Editing a nanobody against redox-active disulfide protein 2

The target is redox-active disulfide protein 2 from Bacteroidales: MEIKVLGPGCAKCKSTYNVIEKVLKENDIDAKLTKVDDIMEMMNYNIMTSPAVVIDEVVKLKGKVPTESEVKELLGI

The starting binder is a nanobody, numbered sequentially rather than by an antibody scheme: EVQLVESGGGLVQTGDSLRLSCAASGSTSNIYIMAWFRQAPGKQRELVARVRRGKSPEYADFAKVRFTISRDTAKQTVYLQMSSLRPEDTAVYYCAVHTEDYLYWGQGTQVTVSS

Folding the sequences together gives this model.
């Protein structure tokens, strides 16, 4: 499982990364979590808003920082 | 919301220089990245150079020696100084601005380098 947090590296992007990292650790989920600030990669997903969350090449969230509950829902747990 | 106006493109000869400008207006206080991209006919759009808040400029390999990106914060304008132009530099050059929440693109300016 690969999870990408897309955005320019602002505070919202960092918060999104931290919430996801916390949920992964608390639930013992083995996933690759990366930050992506590459504009062309965002365009490949047709994303203009940030932060965004992509899981296994599927855009799951755009334009908000998720709660822990929302992250669990996106992960199917 | 941010509006972008690009200028400075044109037809030049191999070996010439050009300076491209991109002026940002509107809600510009939250700009994190200003960048130049290019797209040649039949090719994918590619990064030329970018400036990020608090970081040194970054360049694509083809641009490192011949091109210089700079920013005038007072004018909210980003420049691309292109030197020693070659026919393979022929492309539409696009300005991109990434704010905290949204990615904006300019309309593009054509650069054509003849042999």
């Amino acid at each position: 499982m690969e999870i990408k947090v897309l955005g320019p590296g602002c505070a919202k992007c960092k918060s999104t990364y931290n919430v996801i990292e916390k949920v992964l650790k608390e639930n013992d989920i083995d996933a690759k979590l990366t930050k992506v600030d590459d504009i062309m990669e965002m365009m490949n997903y047709n994303i203009m808003t940030s932060p965004a969350v992509v899981i296994d090449e599927v855009v799951k969230l755009k334009g908000k920082v998720p709660t822990e509950s929302e992250v669990k829902e996106l992960l199917g747990i | 919301e941010v509006q972008l106006v690009e200028s400075g493109g044109g037809l030049v000869q191999t070996g010439d220089s050009l300076r491209l400008s991109c002026a940002a207006s509107g809600s510009t206080s939250n700009i994190y990245i200003m960048a130049w991209f290019r797209q040649a006919p039949g090719k994918q759009r590619e990064l030329v150079a970018r400036v990020r808040r608090g970081k040194s400029p970054e360049y694509a390999d083809f641009a490192k020696v011949r091109f210089t990106i700079s920013r005038d914060t007072a004018k909210q304008t980003v420049y691309l100084q292109m030197s020693s132009l070659r026919p393979e530099d022929t492309a539409v050059y696009y300005c991109a601005v990434h704010t905290e929440d949204y990615l904006y693109w300019g309309q593009g300016t054509q650069v054509t380098v003849s042999s």

All structures and binding effects described here are computed predictions, and none has been measured.

The first round changes the binder's arginine 50 to glycine in the CDR2 loop and alanine 96 to leucine in CDR3. Predicted affinity is lower than for the starting design. Before the edits, Arg50 makes a salt bridge with the target's Asp37 and a hydrogen bond to its backbone, while Ala96 only grazes the target's Ile39. The variant cannot be placed reliably on the target, and either edit could be responsible. The starting design remains the template, the best design so far and the one on which the next edits are made.

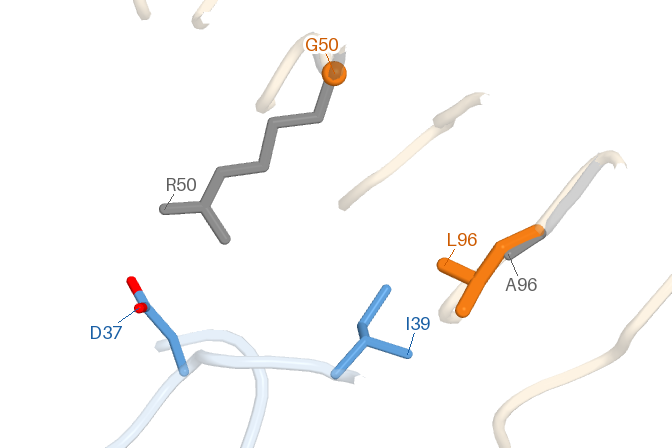
Arginine 50 to glycine and alanine 96 to leucine, laid onto the starting design's pose, with old side chains in gray, new ones in orange and the target's Asp37 and Ile39 in blue. Dashes in these pictures mark polar contacts in a single prediction; the text counts only contacts that most of the models share.

Round two changes arginine 50 to valine on its own, and predicted affinity is about the same. Valine makes no lasting contact, but the binder's Arg52, already paired with the target's Asp37, now packs against that residue and takes over the backbone hydrogen bond. Some packing on the target's Gly7, Met40 and Met43 is lost elsewhere. Arg50 appears replaceable here, perhaps because its neighbour can cover for it. The edit is not kept.

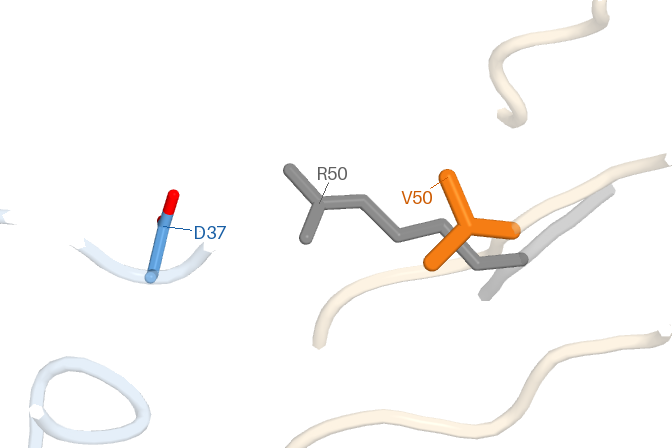
Arginine 50 to valine, beside the target's Asp37.

Round three takes leucine 103 to tryptophan in the binder's CDR3 loop. Predicted affinity is far lower. Leu103 rests against the target's Ile39, Met43 and Met48, with a hydrogen bond joining its backbone to that of Met48. No dependable binding geometry emerges with tryptophan. This patch is hydrophobic, but a large, rigid ring may not fit while the two backbones stay close enough to bond. The template keeps its leucine.

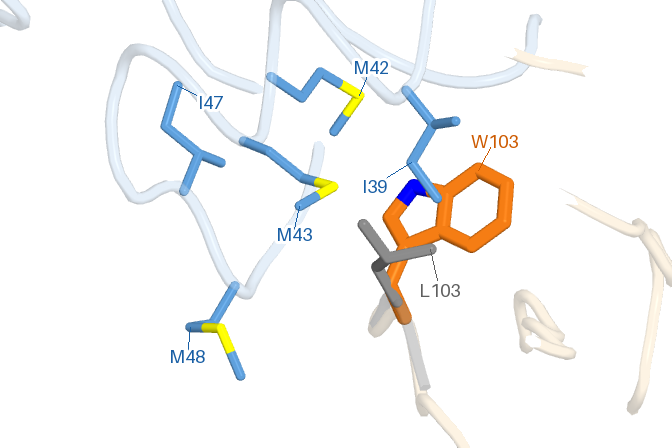
Leucine 103 to tryptophan, among the target's Ile39, Met42, Met43, Ile47 and Met48.

Round four changes the same leucine 103 to alanine, which also gives much lower predicted affinity. The binder's placement again becomes uncertain. Alanine still has the backbone atoms to bond with the target's Met48, but its single methyl group probably cannot cover Ile39 and Met43 as leucine does. Together, the two rounds suggest that this spot needs a hydrophobic side chain of medium size. Alanine is set aside.

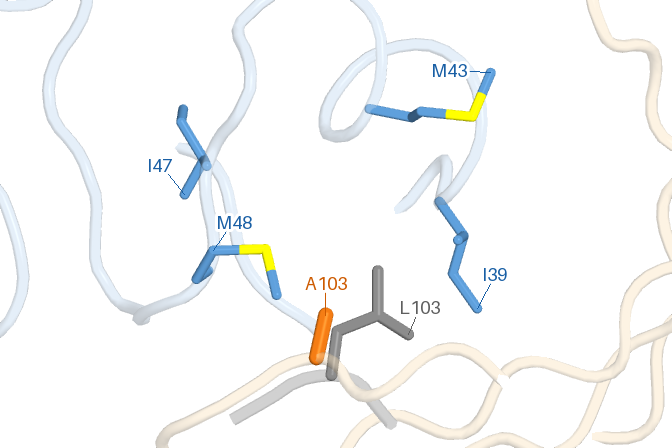
Leucine 103 to alanine, with the target's Ile39, Met43, Ile47 and Met48.

In round five, the edit is aspartate 101 to tyrosine, also in CDR3. Predicted affinity falls far below the template's. Asp101 holds the target in two ways, through a salt bridge to Lys12 and a hydrogen bond between its backbone and that of Ser50. The variant yields no trustworthy complex. A neutral ring cannot replace the charge pair, and its bulk may also disturb the loop, so the likely costs are both electrostatic and steric. Aspartate stays.

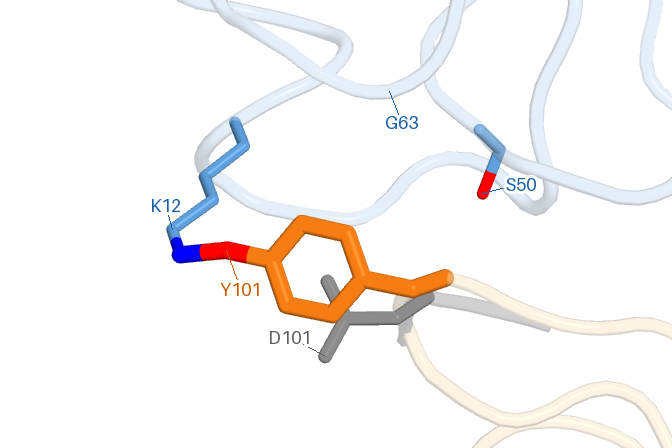
Aspartate 101 to tyrosine, near the target's Lys12, Ser50 and Gly63.

Round six combines arginine 52 to tyrosine in CDR2 with aspartate 101 to arginine. The pair has far lower predicted affinity and is dropped. Each edit removes the binder's half of a salt bridge, one to the target's Asp37 and the other to its Lys12, and no clear binding mode remains. Putting a positive arginine near a positive lysine is a plausible problem, though its share of the loss cannot be separated from that of the other edit.

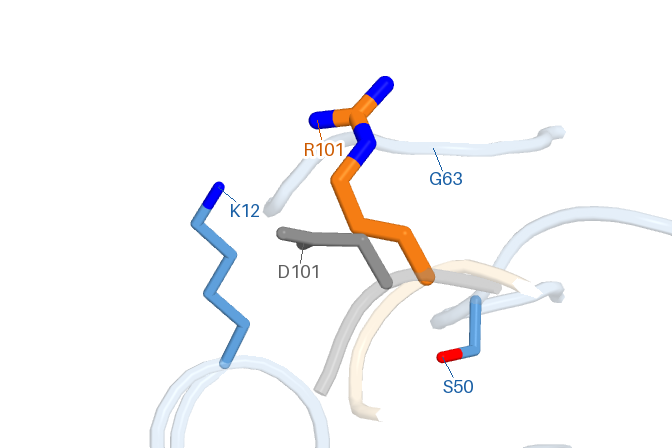
Aspartate 101 to arginine, with the target's Lys12, Ser50 and Gly63.

Round seven moves to CDR1 and changes tyrosine 32 to phenylalanine. Predicted affinity comes out lower. Tyr32 lies against the target's Pro8 and Cys10, and phenylalanine, which lacks only the hydroxyl group, keeps both contacts and adds Gly9. Elsewhere, the binder's His98 loses touch with the target's Gly7. These small shifts do not clearly explain the decline. The template retains tyrosine.

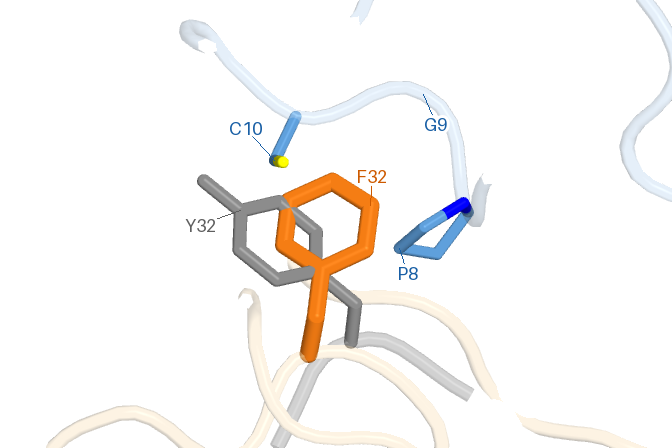
Tyrosine 32 to phenylalanine, alongside the target's Pro8, Gly9 and Cys10.

Round eight makes two edits, isoleucine 33 to valine in CDR1 and glutamate 100 to isoleucine in CDR3, and predicted affinity is much lower. In the template, Ile33 touches the target's Pro8, while Glu100 leans on Cys10, pairs with Lys12 and uses its backbone to hydrogen-bond with Ser50. The variant's position on the target is unresolved. A shorter reach toward Pro8, the lost charge, or both could be the cause, and neither edit is carried forward.

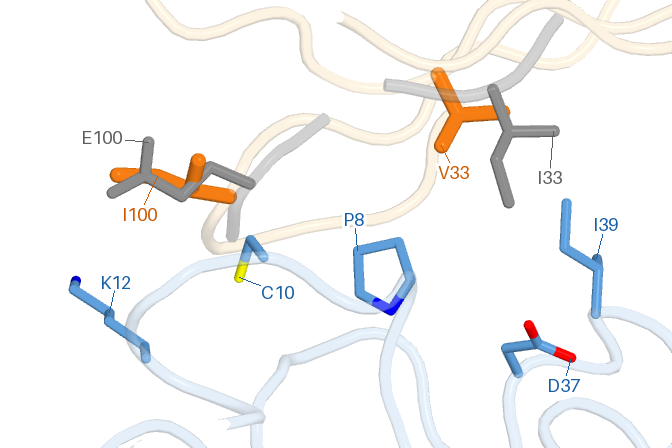
Glutamate 100 to isoleucine and isoleucine 33 to valine, with the target's Pro8, Cys10, Lys12, Asp37 and Ile39.

In round nine, changing histidine 98 to valine in CDR3 leaves predicted affinity far lower. The ring of His98 sits against the target's Gly7, Pro8 and Met42, spanning a loop and a helix. With valine there is no reliable model of the complex. A short, branched side chain probably cannot bridge these surfaces as a flat ring does. The edit is discarded.

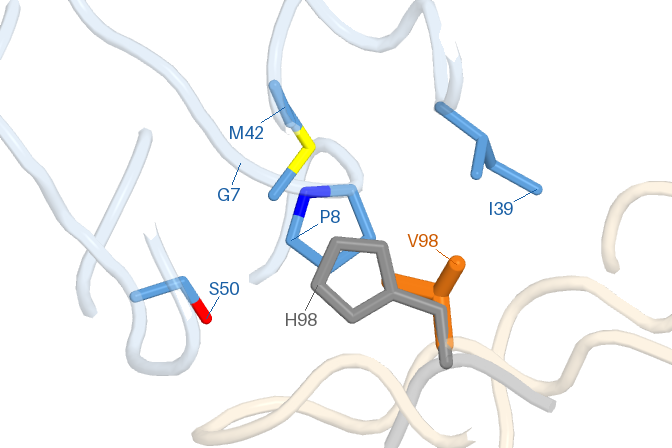
Histidine 98 to valine, amid the target's Gly7, Pro8, Ile39, Met42 and Ser50.

Round ten pairs glutamate 58 to aspartate in CDR2 with leucine 103 to isoleucine. Predicted affinity is higher. Position 58 has no stable contact with the target before or after. Ile103 keeps the packing against the target's Ile39 and the backbone bond with Met48, but its side chain now meets Met42 instead of Met43 and Met48. The binder's His98 also gains contact with the target's Ile39 and a hydrogen bond to Ser50.

Isoleucine is the same size as leucine but branches closer to the backbone, which may seat the loop more snugly on this hydrophobic patch. The edits arrive together, however, so neither can be credited alone. Both go into the new template.

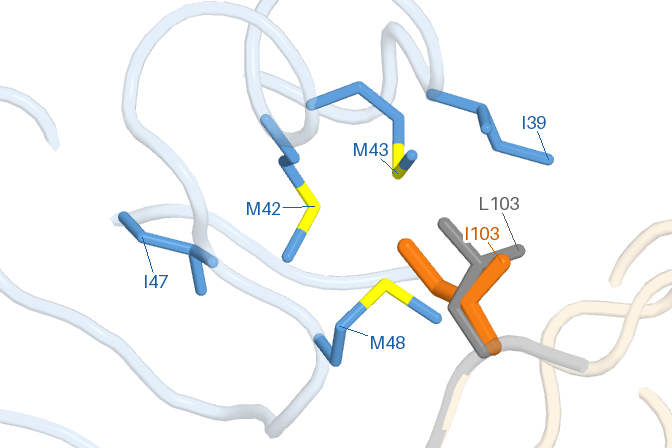
Leucine 103 to isoleucine, among the target's Ile39, Met42, Met43, Ile47 and Met48.

Round eleven changes arginine 50 to alanine and glutamate 100 to aspartate. Against the new template, predicted affinity is far lower. Alanine cannot make Arg50's bonds to the target's Asp37. Aspartate keeps the negative charge but is one carbon shorter than Glu100, which in this template rests on the target's Cys10 and Lys12 and bonds to Ser50 through its backbone. The variant cannot be positioned with any certainty. The earlier tolerance of valine at 50 casts some suspicion on the shorter acid, but this round does not isolate it. Both edits are dropped.

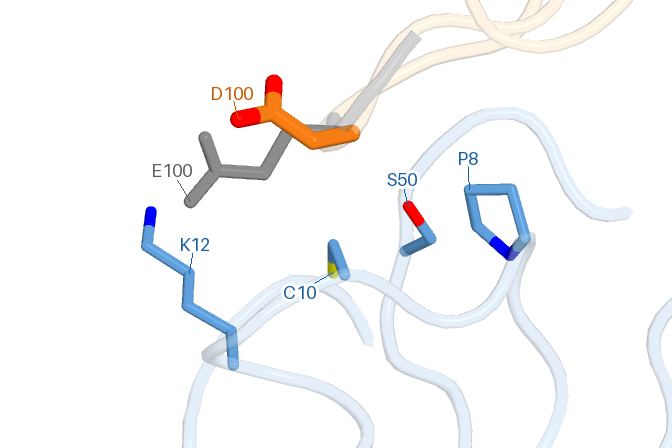
Glutamate 100 to aspartate, near the target's Pro8, Cys10, Lys12 and Ser50.

Round twelve takes tyrosine 32 to leucine, and the result is much lower predicted affinity. Where tyrosine covers the target's Pro8 and Cys10, leucine gives no convincing bound arrangement. Aromatic rings often stack well against proline, so a flat face may matter more here than hydrophobic character alone. The template is unchanged.

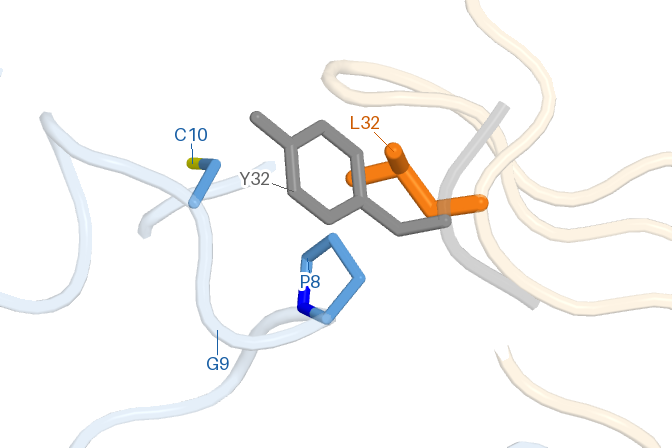
Tyrosine 32 to leucine, beside the target's Pro8, Gly9 and Cys10.

Round thirteen changes histidine 98 to tryptophan. Predicted affinity is far higher. Tryptophan preserves histidine's contacts with the target's Gly7, Pro8, Ile39 and Met42, as well as the hydrogen bond to Ser50, and it adds packing against Asp37, Asp38 and Ser50. The binder's Tyr32 also picks up the target's Gly9. The double ring seems to fill space that histidine leaves open while still offering an NH group for hydrogen bonding. As the only edit in the round, it accounts for the gain, and Trp98 joins Asp58 and Ile103 in the template.

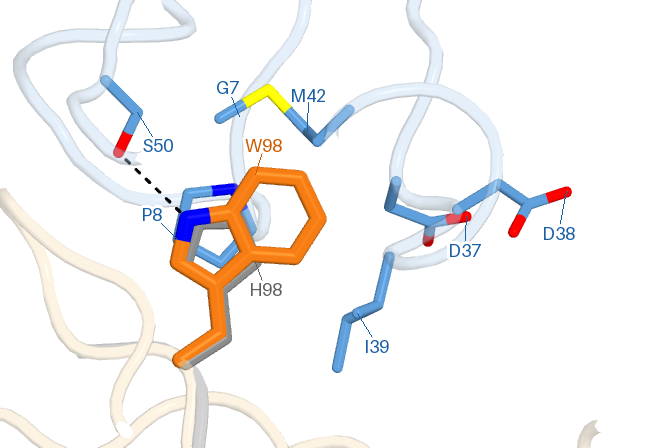
Histidine 98 to tryptophan, amid the target's Gly7, Pro8, Asp37, Asp38, Ile39, Met42 and Ser50.

In round fourteen, arginine 50 to lysine and glutamate 100 to glutamine together give far lower predicted affinity. Lysine keeps the salt bridge with the target's Asp37 but loses the hydrogen bond to its backbone. Glutamine keeps the contact with the target's Cys10 and the backbone bond to Ser50, and adds packing against Lys12. The contacts change little for so large a drop. The missing hydrogen bond or the loss of negative charge near Lys12 may contribute. Neither edit is kept.

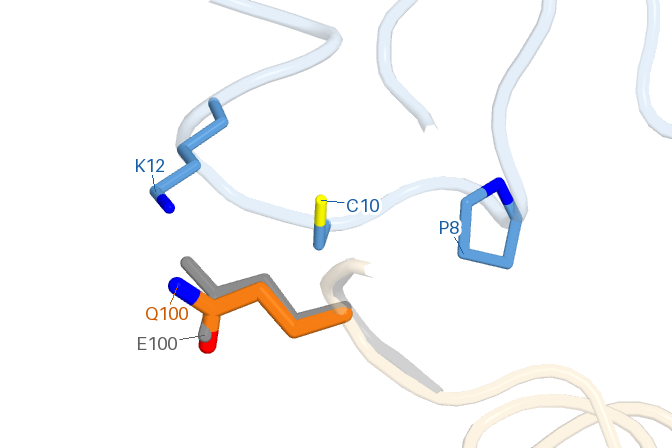
Glutamate 100 to glutamine, with the target's Pro8, Cys10 and Lys12.

Round fifteen changes tyrosine 102 to aspartate in CDR3, and predicted affinity ends up much lower. Tyr102 lies across the target's Met48 and Thr49, whereas aspartate only brushes those residues and Ser50. A small charged group offers little surface to a methionine and is costly to remove from water, which probably makes it a poor substitute for the ring. Tyrosine stays in place.

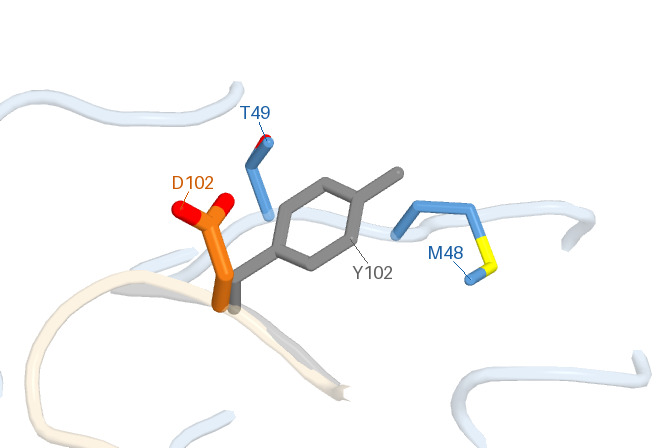
Tyrosine 102 to aspartate, next to the target's Met48 and Thr49.

The edit in round sixteen is tryptophan 98 to leucine. Predicted affinity is far lower than the template's. Leucine still reaches the target's Pro8, Ile39 and Met42, but gives up Gly7, Asp37, Asp38 and Ser50, including the hydrogen bond. The binder's Tyr32 also loses the target's Gly9, and its Ile33 shifts from the target's Pro8 to Asp37. As with valine, being hydrophobic seems insufficient at a site that favors a flat ring able to hydrogen-bond. The template keeps tryptophan.

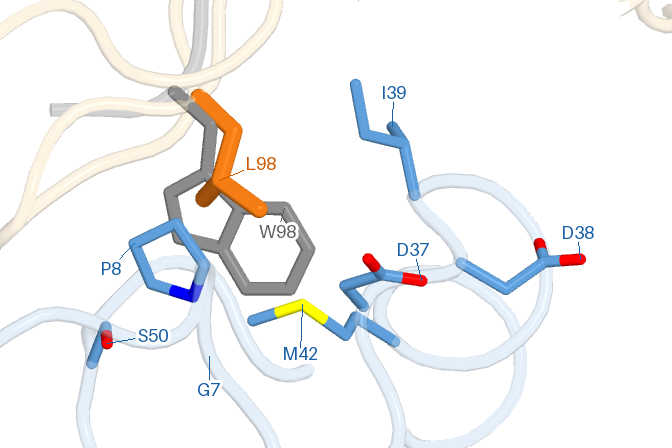
Tryptophan 98 to leucine, with the target's Gly7, Pro8, Asp37, Asp38, Ile39, Met42 and Ser50.

Round seventeen changes tyrosine 32 to arginine, which makes predicted affinity much lower. The template's Tyr32 covers the target's Pro8, Gly9 and Cys10, while the variant has no well-defined placement. A flexible, charged side chain is probably a poor match for this uncharged stretch of loop. Of the replacements tried here, phenylalanine costs least, consistent with a need for an aromatic ring. Arginine is not adopted.

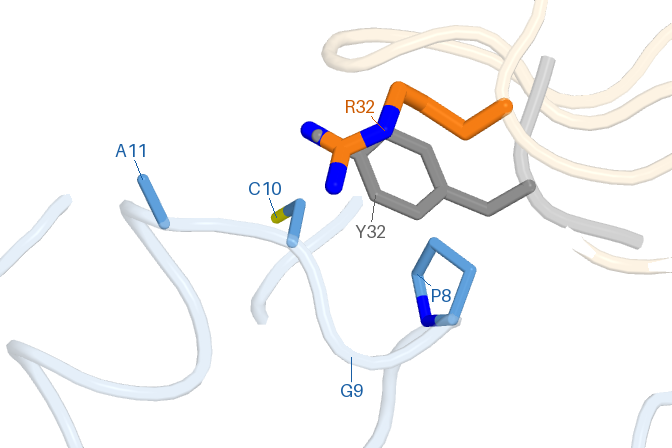
Tyrosine 32 to arginine, alongside the target's Pro8, Gly9, Cys10 and Ala11.

Round eighteen combines glutamate 100 to alanine with tyrosine 102 to isoleucine. This variant's predicted affinity is far lower. Alanine retains the contact with the target's Cys10 and the backbone bond to Ser50, though not the charge. Ile102 merely skims the target's Met48 and Ser50, in place of tyrosine's packing on Met48 and Thr49, and neighbouring Ile103 loses its backbone bond with Met48. That suggests a loosening of this part of CDR3, although either edit could contribute. Both are left out.

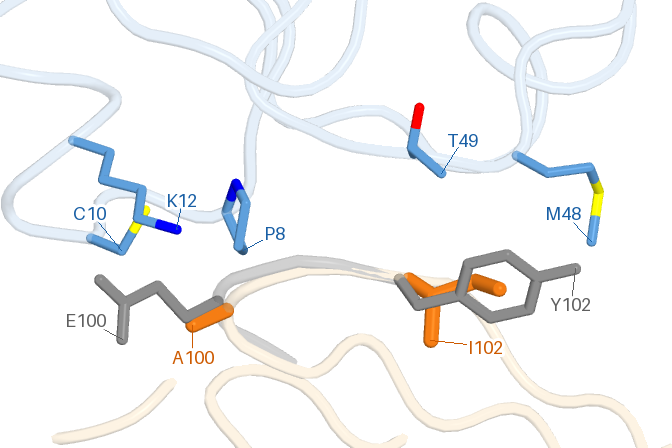
Glutamate 100 to alanine and tyrosine 102 to isoleucine, with the target's Pro8, Cys10, Lys12, Met48 and Thr49.

The best design overall is the template from round thirteen, carrying glutamate 58 to aspartate, histidine 98 to tryptophan and leucine 103 to isoleucine. Its predicted affinity is far higher than the starting design's, and its interface is modelled with confidence.

Its sequence is: EVQLVESGGGLVQTGDSLRLSCAASGSTSNIYIMAWFRQAPGKQRELVARVRRGKSPDYADFAKVRFTISRDTAKQTVYLQMSSLRPEDTAVYYCAVWTEDYIYWGQGTQVTVSS

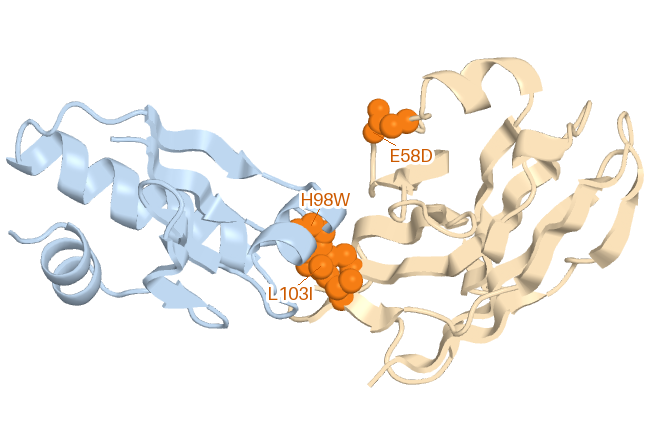
The whole final complex, with the target in pale blue, the binder in pale orange and the side chains that differ from the start as orange spheres.

Against this target, the predictions favor an interface carried mainly by CDR3. Binder position 98 does best with tryptophan, a broad ring that spans the target's Pro8, Ile39 and Met42 and hydrogen-bonds to Ser50. Position 103 suits a medium hydrophobic side chain, isoleucine in the best design, with its backbone bonded to the target's Met48. Tyrosine is favored both at 102, over the target's Met48 and Thr49, and at 32, over the loop from Pro8 to Cys10. The binder's framework residues Phe37 and Trp105 cover the target's Ile39 and nearby methionines, though no round tests them.

Around that core, the predictions favor complementary charges: the binder's Asp101 and Glu100 near the target's Lys12, and its arginines facing Asp37. The case is clearest for Asp101, since Glu100 and Arg52 are only edited alongside other residues and Arg50 can give way to valine in the starting design. The predictions argue against aliphatic side chains at 98, very small or very bulky ones at 103, giving up the rings at 32 and 102, and removing or reversing the negative charge at 101.